The target is a cupin 2 conserved barrel domain-containing protein from Hyphomicrobiales. Its binding site, formed mostly of strands and loops, combines nonpolar side chains with scattered charges. The binder is a nanobody, numbered sequentially along its chain rather than by an antibody scheme.

Target sequence: MTKLRETISVSMTKILSFFTRDRDELMKQPMFTPFKVIDGVFVGGIVMVKDTDWEMHPSGDETLTLLSGRIDIVFLEGGREVTSSLHPSQSCIVPKGVWHRQVVLAESKLIFQTYGTDTQHRKYQPQA

Starting nanobody: QVQLQESGGGLVQAGGSLRLSCTTSGLTSSVFAISWFRQAPGEEREFVGAIQLDDGEADYADSVKGRFTISRDNAKNTFYLQMNSLKTEDTAVYYCAAPGPRRGGSYSLFFYWGQGTQVTVSS

Folding the sequences together gives this model.
């Protein structure tokens, strides 16, 4: 018999209050917020100002929710690049095991939900 | 600079109890939680539980809820994993870890790991 899972409520107050800081303060620290850990998922916020290299999360899906700014997420699927544009109020799922990178088109504030362990990295080599 | 070292592993009979310790040094303001993971041979690493450093709230995997408890001794920067009602399925190497952003301002999480401590539960 499968037991119904407990309802879990989560306060995002600490994460959201981070984003109300003066911009100068946000830029002085690692541009991230305190984490919450919920059922093995690390939940936090981050300010992004530059493109990322390639990343892959082997431990589980990652959910990204954009609060402000503009990001394109580029996935490698079957050897080709597939781009998904993320606009404020939208969420995107980065599937477990899928190589991706983020193209930061404007200073962006987002919430991440990730298992986080063993993330792999590859350097992005832009075309000459 | 962030260093973690587990201790307290060993052999215990099913139904028994064991307390693991994670001694930490160099925790920075960017480390917000201490997590426990475990790994049996040939298996993927499994989340066991975590404790928030700011408010002391803890979260656990369903497989250990009600049996395992994480606590902190603030005076010594030591974290404990109390394991009760142990089962043979709990046999694994147990790791404590400190998640935080990657060094150099990276946007991805980076985990600082201890060396692991073996827990063996005999029937």
């Amino acid at each position: 018999m499968t037991k119904l899972r407990e309802t879990i409520s989560v306060s995002m107050t600490k994460i959201l209050s981070f984003f109300t800081r003066d911009r100068d303060e946000l830029m002085k620290q690692p541009m991230f917020t305190p984490f919450k850990v919920i059922d093995g998922v690390f939940v936090g916020g981050i300010v992004m100002v530059k493109d990322t290299d390639w990343e892959m999360h082997p431990s589980g899906d990652e959910t990204l929710t954009l609060l402000s700014g503009r990001i394109d997420i580029v996935f490698l699927e079957g050897g080709r690049e597939v781009t998904s544009s993320l606009h404020p109020s939208q969420s995107c799922i980065v599937p477990k095991g899928v190589w991706h990178r983020q193209v930061v088109l404007a200073e962006s504030k987002l919430i991440f939900q990730t298992y986080g362990t063993d993330t792999q990295h590859r350097k992005y080599q832009p075309q000459a | 600079q962030v260093q973690l070292q587990e201790s307290g592993g060993g052999l215990v009979q099913a139904g028994g109890s064991l307390r693991l310790s994670c001694t930490t040094s160099g925790l920075t303001s960017s480390v917000f939680a201490i997590s426990w993971f475990r790994q049996a041979p040939g298996e993927e690493r499994e989340f066991v539980g975590a404790i928030q450093l700011d408010d002391g709230e803890a979260d656990y995997a369903d497989s250990v809820k009600g049996r395992f408890t994480i606590s902190r001794d603030n005076a010594k920067n030591t974290f404990y994993l109390q394991m009760n009602s142990l089962k043979t399925e709990d046999t694994a190497v147990y790791y404590c870890a400190a998640p935080g952003p990657r060094r150099g301002g990276s946007y991805s999480l980076f985990f600082y790991w201890g060396q692991g401590t073996q827990v063996t539960v005999s029937s």

At the outset, the binder's CDR2 faces target Lys14 and the stretch from Lys36 to Asp39. CDR3 lies across target Phe32, Phe42, Ile46, Met48 and neighboring loops, while the framework meets target Val37, Thr117 and Asp118. All structures and binding effects described here are computed, not measured. Each round makes one or more swaps in the baseline, the best design up to that point.

The first round tries Ser30Asp in CDR1, and this variant may well bind the target more tightly than the starting design. The serine has no stable partner, and the aspartate only grazes target Pro30. Nearby, binder Phe32 picks up contacts with target Lys36 and Val37. Any benefit is probably indirect, since the new side chain's own contact explains little. Asp30 enters the baseline.

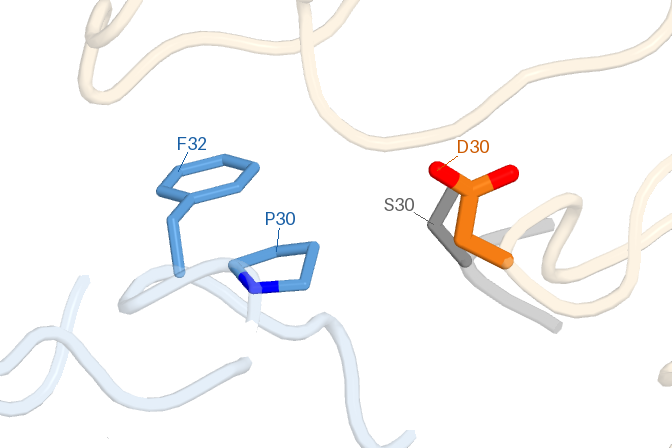
Ser30Asp near target Pro30 and Phe32, with the old side chain in gray, the new one in orange and target residues in blue. Each close-up shows one of several predicted models, with close polar atoms joined by dashes; a bond that most other predictions lack is treated as absent in the text.

Given Arg102Tyr in CDR3, predicted binding stays about level. The arginine both rests against target His121 and hydrogen-bonds to it, whereas the tyrosine keeps only the packing, in a shifted pose. That hydrogen bond appears dispensable, but the baseline is left as it is.

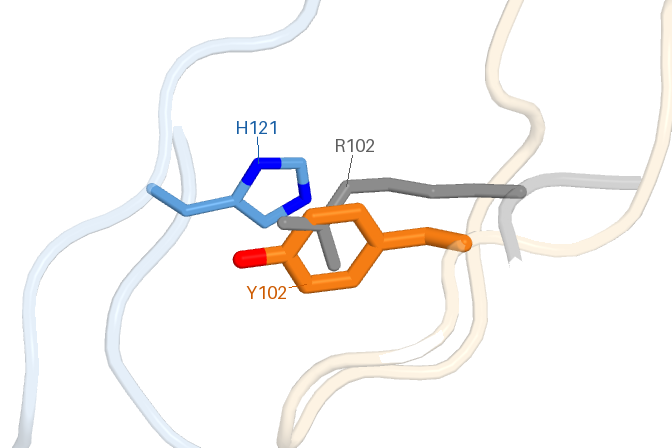
Arg102Tyr beside target His121.

With Asp59Ile/Tyr107Leu, the binder's modelled hold on the target loosens greatly. In the baseline, Asp59 of CDR2 touches target Ile38 and hydrogen-bonds to the backbone of Asp39. Tyr107 of CDR3 lies against target Phe32, Ile46, Met48 and Thr52 and bonds to the backbone of Val49. Neither aliphatic replacement can form a side-chain hydrogen bond, but the variant has no reliable docked structure, and the loss cannot be divided between the swaps.

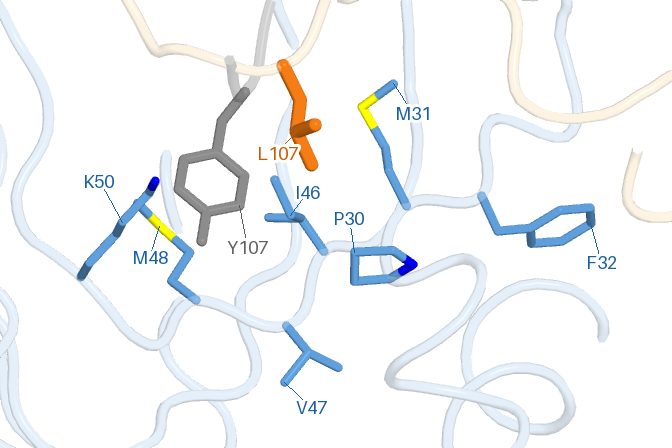
Tyr107Leu among target residues including Phe32, Ile46 and Met48.

The takeaway for Asp54Leu in CDR2 is that predicted binding deteriorates sharply. The aspartate forms a salt bridge with Lys14, on a target helix, while the leucine finds no lasting contact. Although similar in size, leucine offers the lysine no countercharge, which probably accounts for the loss.

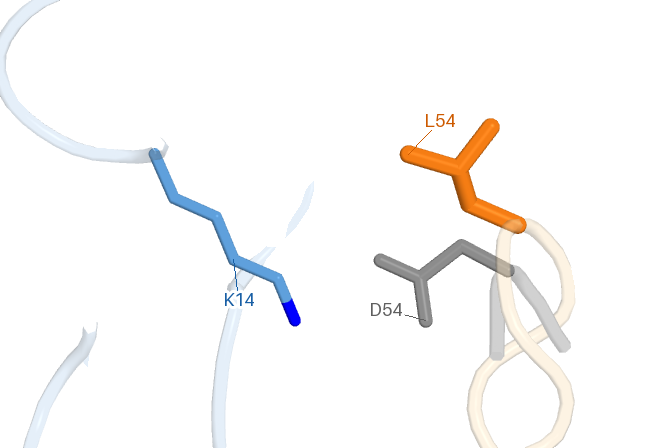
Asp54Leu beside target Lys14.

When Ser108Asp goes into CDR3, computed affinity falls. The aspartate preserves the serine's hydrogen bond to target His121 and adds contact with Thr119, but it also brings a negative charge close to target Glu55. Repulsion, extra bulk or both may outweigh the added contact.

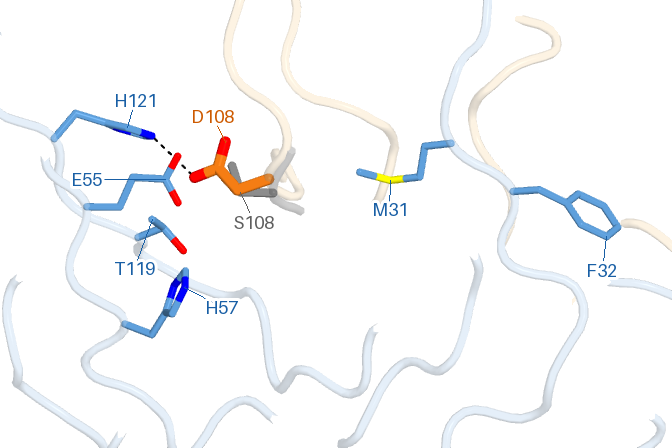
Ser108Asp near target Glu55, Thr119 and His121.

Pro99Val in CDR3 can be regarded as a predicted upgrade to binding. Both side chains sit against target Phe42, and elsewhere binder Ser108 loses its hydrogen bond to target His121, so the contacts do not explain the gain. Valine may fit the aromatic ring better, or free the loop from proline's backbone constraint. Val99 joins Asp30 in the baseline.

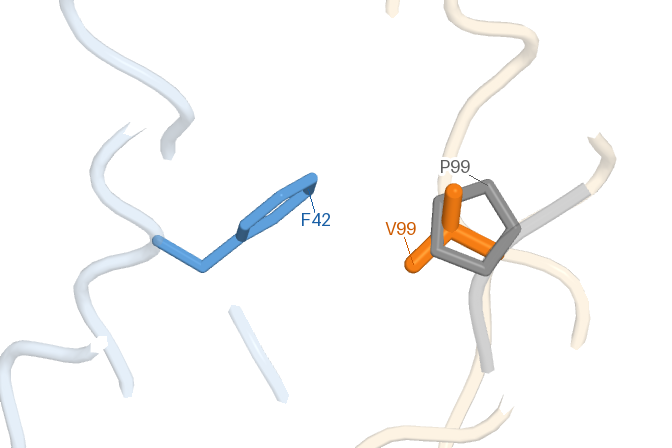
Pro99Val against target Phe42.

Taken alone, the Glu57Asp variant in CDR2 may well bind about as tightly as the baseline. The acid is shorter by one methylene yet still makes the salt bridge to target Lys36, presumably because the flexible lysine can meet either length. Glu57 stays.

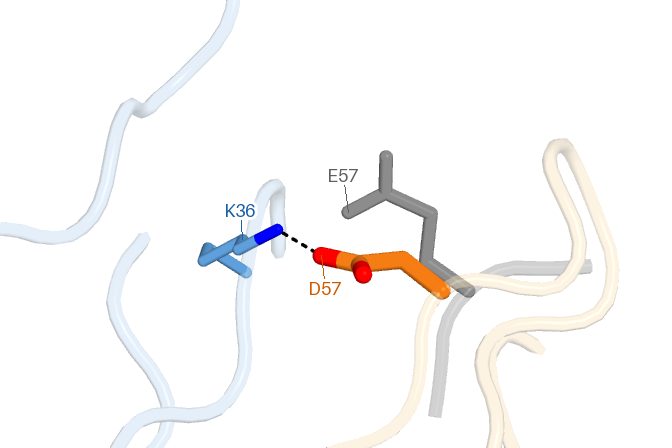
Glu57Asp beside target Lys36.

Modelled binding drops given Phe111Leu in CDR3. The phenyl ring covers target Phe42, Gly116 and Thr117, whereas leucine only brushes the last two. Binder Leu109 also loses touch with target Gly116. A broad, flat side chain seems better able to span this surface, where glycine leaves the backbone exposed.

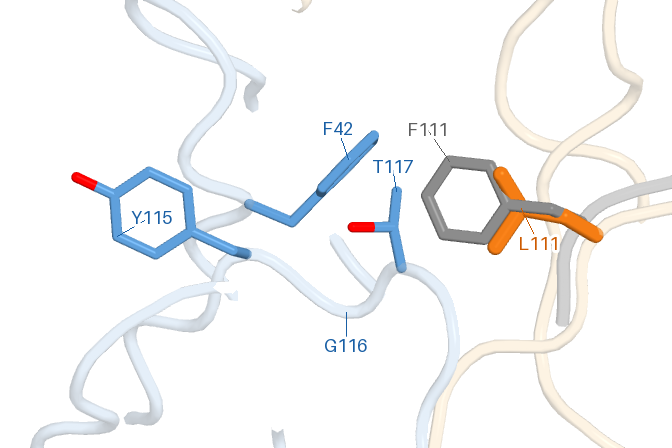
Phe111Leu near target Phe42, Gly116 and Thr117.

With Pro101Phe in CDR3, the predicted hold loosens. Proline rests on target Phe32, and phenylalanine keeps that contact while also reaching Ile46. The added packing therefore brings no net reward, perhaps because the loop depends on proline for its shape.

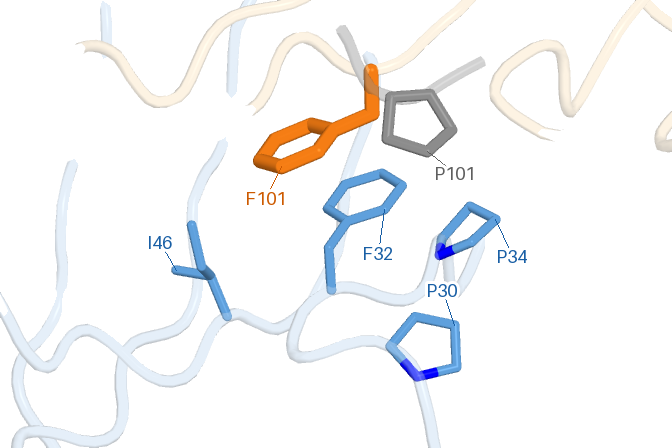
Pro101Phe near target Phe32 and Ile46.

For Arg102Val/Leu109His, both in CDR3, the prediction is that binding deteriorates greatly. Val102 still touches target His121, though without the hydrogen bond. Leu109 lies among target Phe32, Pro34, Phe42 and Gly116, and histidine retains only Phe32. A polar ring on this nonpolar patch is a plausible cause, but the paired swaps do not isolate it.

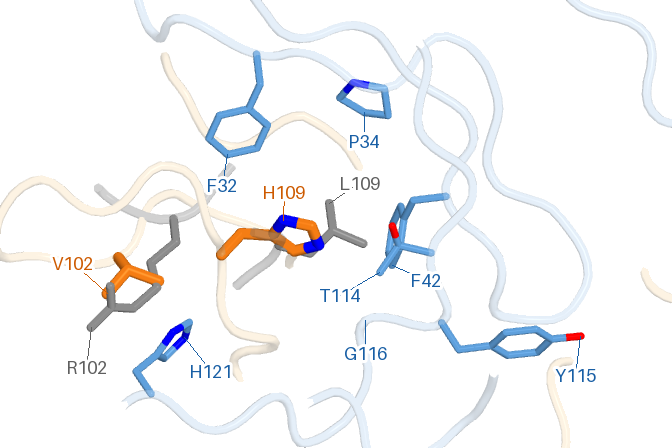
Arg102Val/Leu109His with target residues including Phe32, Pro34, Phe42 and His121.

Putting Leu109Pro into the binder makes computed affinity fall steeply. Proline still meets target Phe32 and Phe42 and adds Thr114, but it gives up Pro34 and Gly116. Nonpolar character alone is apparently not enough: the short ring lacks leucine's reach and may also distort the loop.

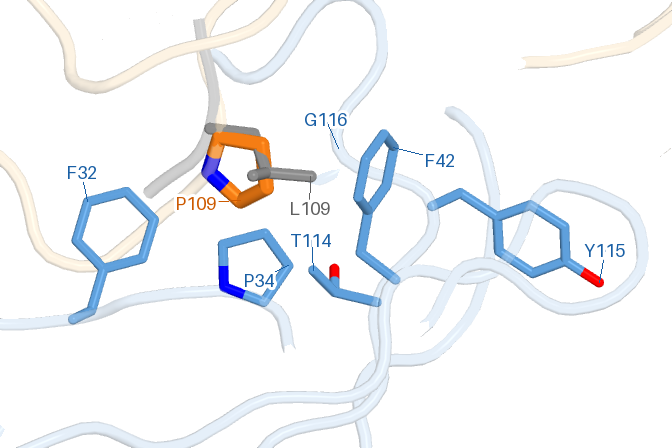
Leu109Pro among target Phe32, Pro34, Phe42, Thr114 and Gly116.

Think of Val99Trp as a large downgrade to predicted binding. The indole extends beyond target Phe42 to Pro34 and Val37, while binder Phe32 loses its contacts with target Lys36, Val37 and Phe42. A space that accommodates proline or valine is probably too small for tryptophan, which would crowd its neighbors.

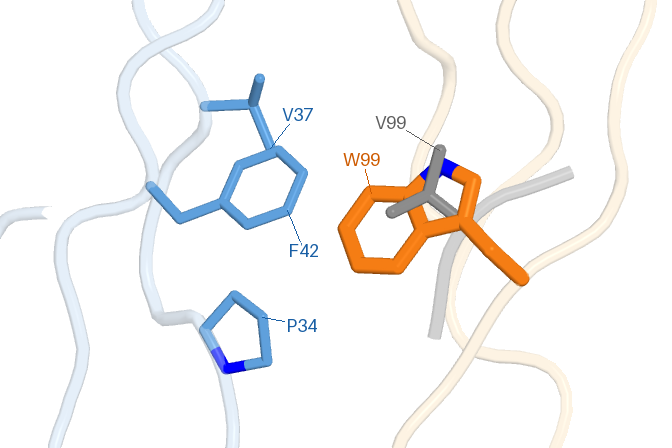
Val99Trp near target Pro34, Val37 and Phe42.

The Pro101Thr/Leu109Phe variant may well bind far less tightly than the baseline. Threonine keeps the proline's contact with target Phe32, and phenylalanine keeps all of the leucine's partners while adding target Phe112 and Thr114. The contacts alone thus give no reason for the decline. Crowding at binder position 109, a less rigid loop at 101, or both could be responsible.

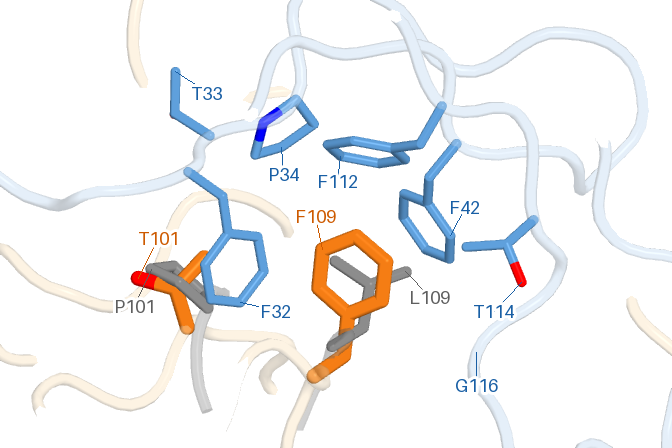
Pro101Thr/Leu109Phe with target residues including Phe32, Phe42, Phe112 and Thr114.

Given Leu109Val, predicted binding drops. The shorter side chain holds on to target Phe32 and Gly116 but no longer reaches Pro34 or Phe42, and binder Tyr107 slips off target Phe32. Like proline, valine seems to cover the patch incompletely, though at a smaller cost.

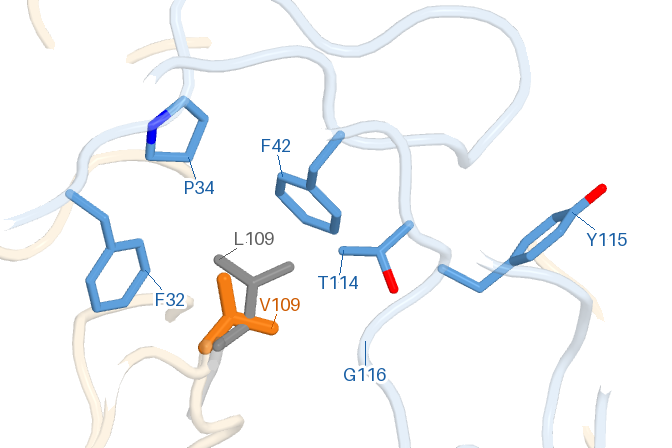
Leu109Val among target Phe32, Pro34, Phe42 and Gly116.

With Arg102Gln, the modelled hold is essentially unchanged. Glutamine keeps a hydrogen bond to target His121 but not the arginine's packing, the reverse of what tyrosine does. Neither a positive charge nor one particular kind of contact appears necessary here, and the baseline is unaltered.

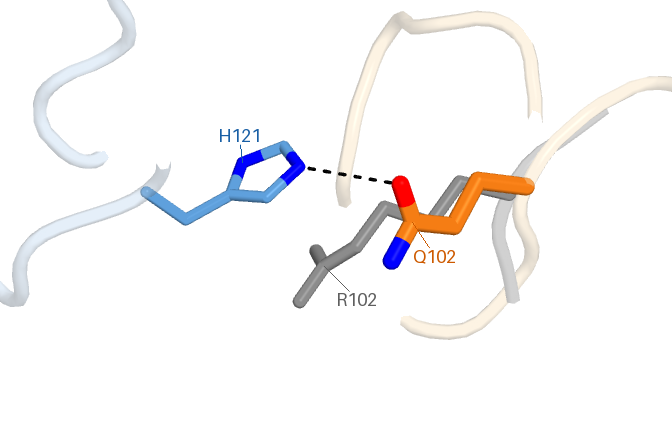
Arg102Gln beside target His121.

The takeaway for Arg102Glu/Leu109Val is that computed binding deteriorates. Despite the reversed charge, glutamate both packs against target His121 and hydrogen-bonds to it. Val109 only skims target Phe32, Phe112, Thr114 and Gly116. Since Leu109Val alone gives a comparable decline, the shortened side chain is the likely cause.

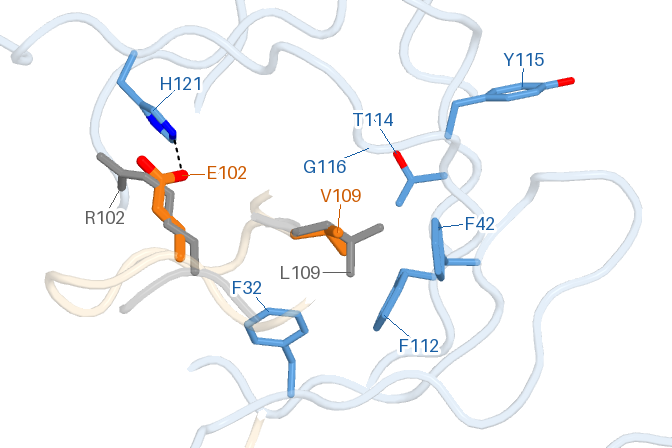
Arg102Glu/Leu109Val with target residues including Phe32, Phe42, Gly116 and His121.

When Gln52Met/Arg102Tyr goes into the binder, predicted affinity rises. Gln52 of CDR2 hydrogen-bonds to the backbone of target Phe35 and Val37 and touches Lys36. Methionine gives up those bonds and lies against target Pro34 and Lys36, while binder Ala33 gains contact with target Phe42. Tyr102 again rests on target His121. Because Arg102Tyr was neutral on an earlier baseline, the methionine's nonpolar packing is the likelier source of the gain, although it is not tested alone. Both swaps pass into the baseline.

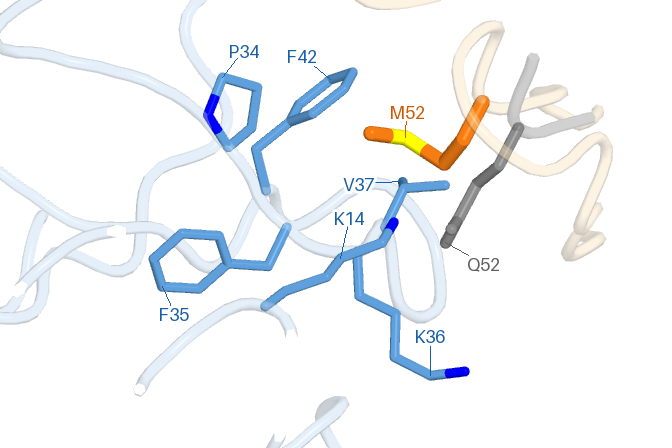
Gln52Met near target Pro34, Phe35, Lys36 and Val37.

Ser108Ile amounts to a predicted downgrade to binding. In this baseline the serine only lightly touches target Phe32, Glu55, Thr119 and His121, and isoleucine presses against the last three. Meanwhile, binder Gly105 loses its backbone hydrogen bond with target Asp53, and binder Ser106 loses its bonds to target Glu55 and His121. Together with Ser108Asp, this suggests that a larger side chain, charged or nonpolar, fits poorly here. Ser108 stays.

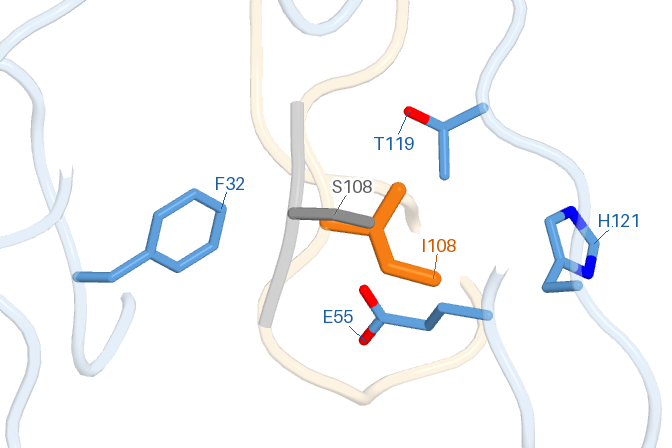
Ser108Ile near target Glu55, Thr119 and His121.

The best design overall carries Ser30Asp/Gln52Met/Pro99Val/Arg102Tyr. It is predicted to bind far better than the starting nanobody, and its interface is modelled with confidence.

Final nanobody: QVQLQESGGGLVQAGGSLRLSCTTSGLTSDVFAISWFRQAPGEEREFVGAIMLDDGEADYADSVKGRFTISRDNAKNTFYLQMNSLKTEDTAVYYCAAVGPYRGGSYSLFFYWGQGTQVTVSS

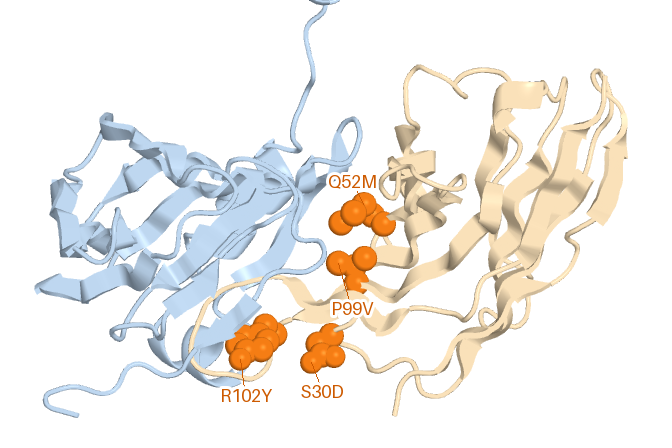
The whole final complex, with the target in pale blue, the binder in pale orange and the side chains that differ from the start as orange spheres.

For this target, the predictions favor closely fitted nonpolar side chains over target Phe32, Pro34, Phe42 and Gly116. The binder does best with leucine at 109, a broad aromatic ring at 111, compact valine at 99 and proline at 101, and probably with methionine at 52. Around that core, the predictions favor an acid at 54 to pair with target Lys14, either acid at 57 facing target Lys36, aspartate at 30 and a small serine at 108. Binder Asp59 and Tyr107, which hydrogen-bond to the target backbone, are best retained, although they are tested only together. Position 102, beside target His121, accepts arginine, glutamine or tyrosine.

The predictions argue against removing the charge at binder position 54, shortening the side chain at 109 or 111, and adding bulk at 99, 101 or 108. At those last three positions, a larger residue can touch more of the target and still give weaker modelled binding.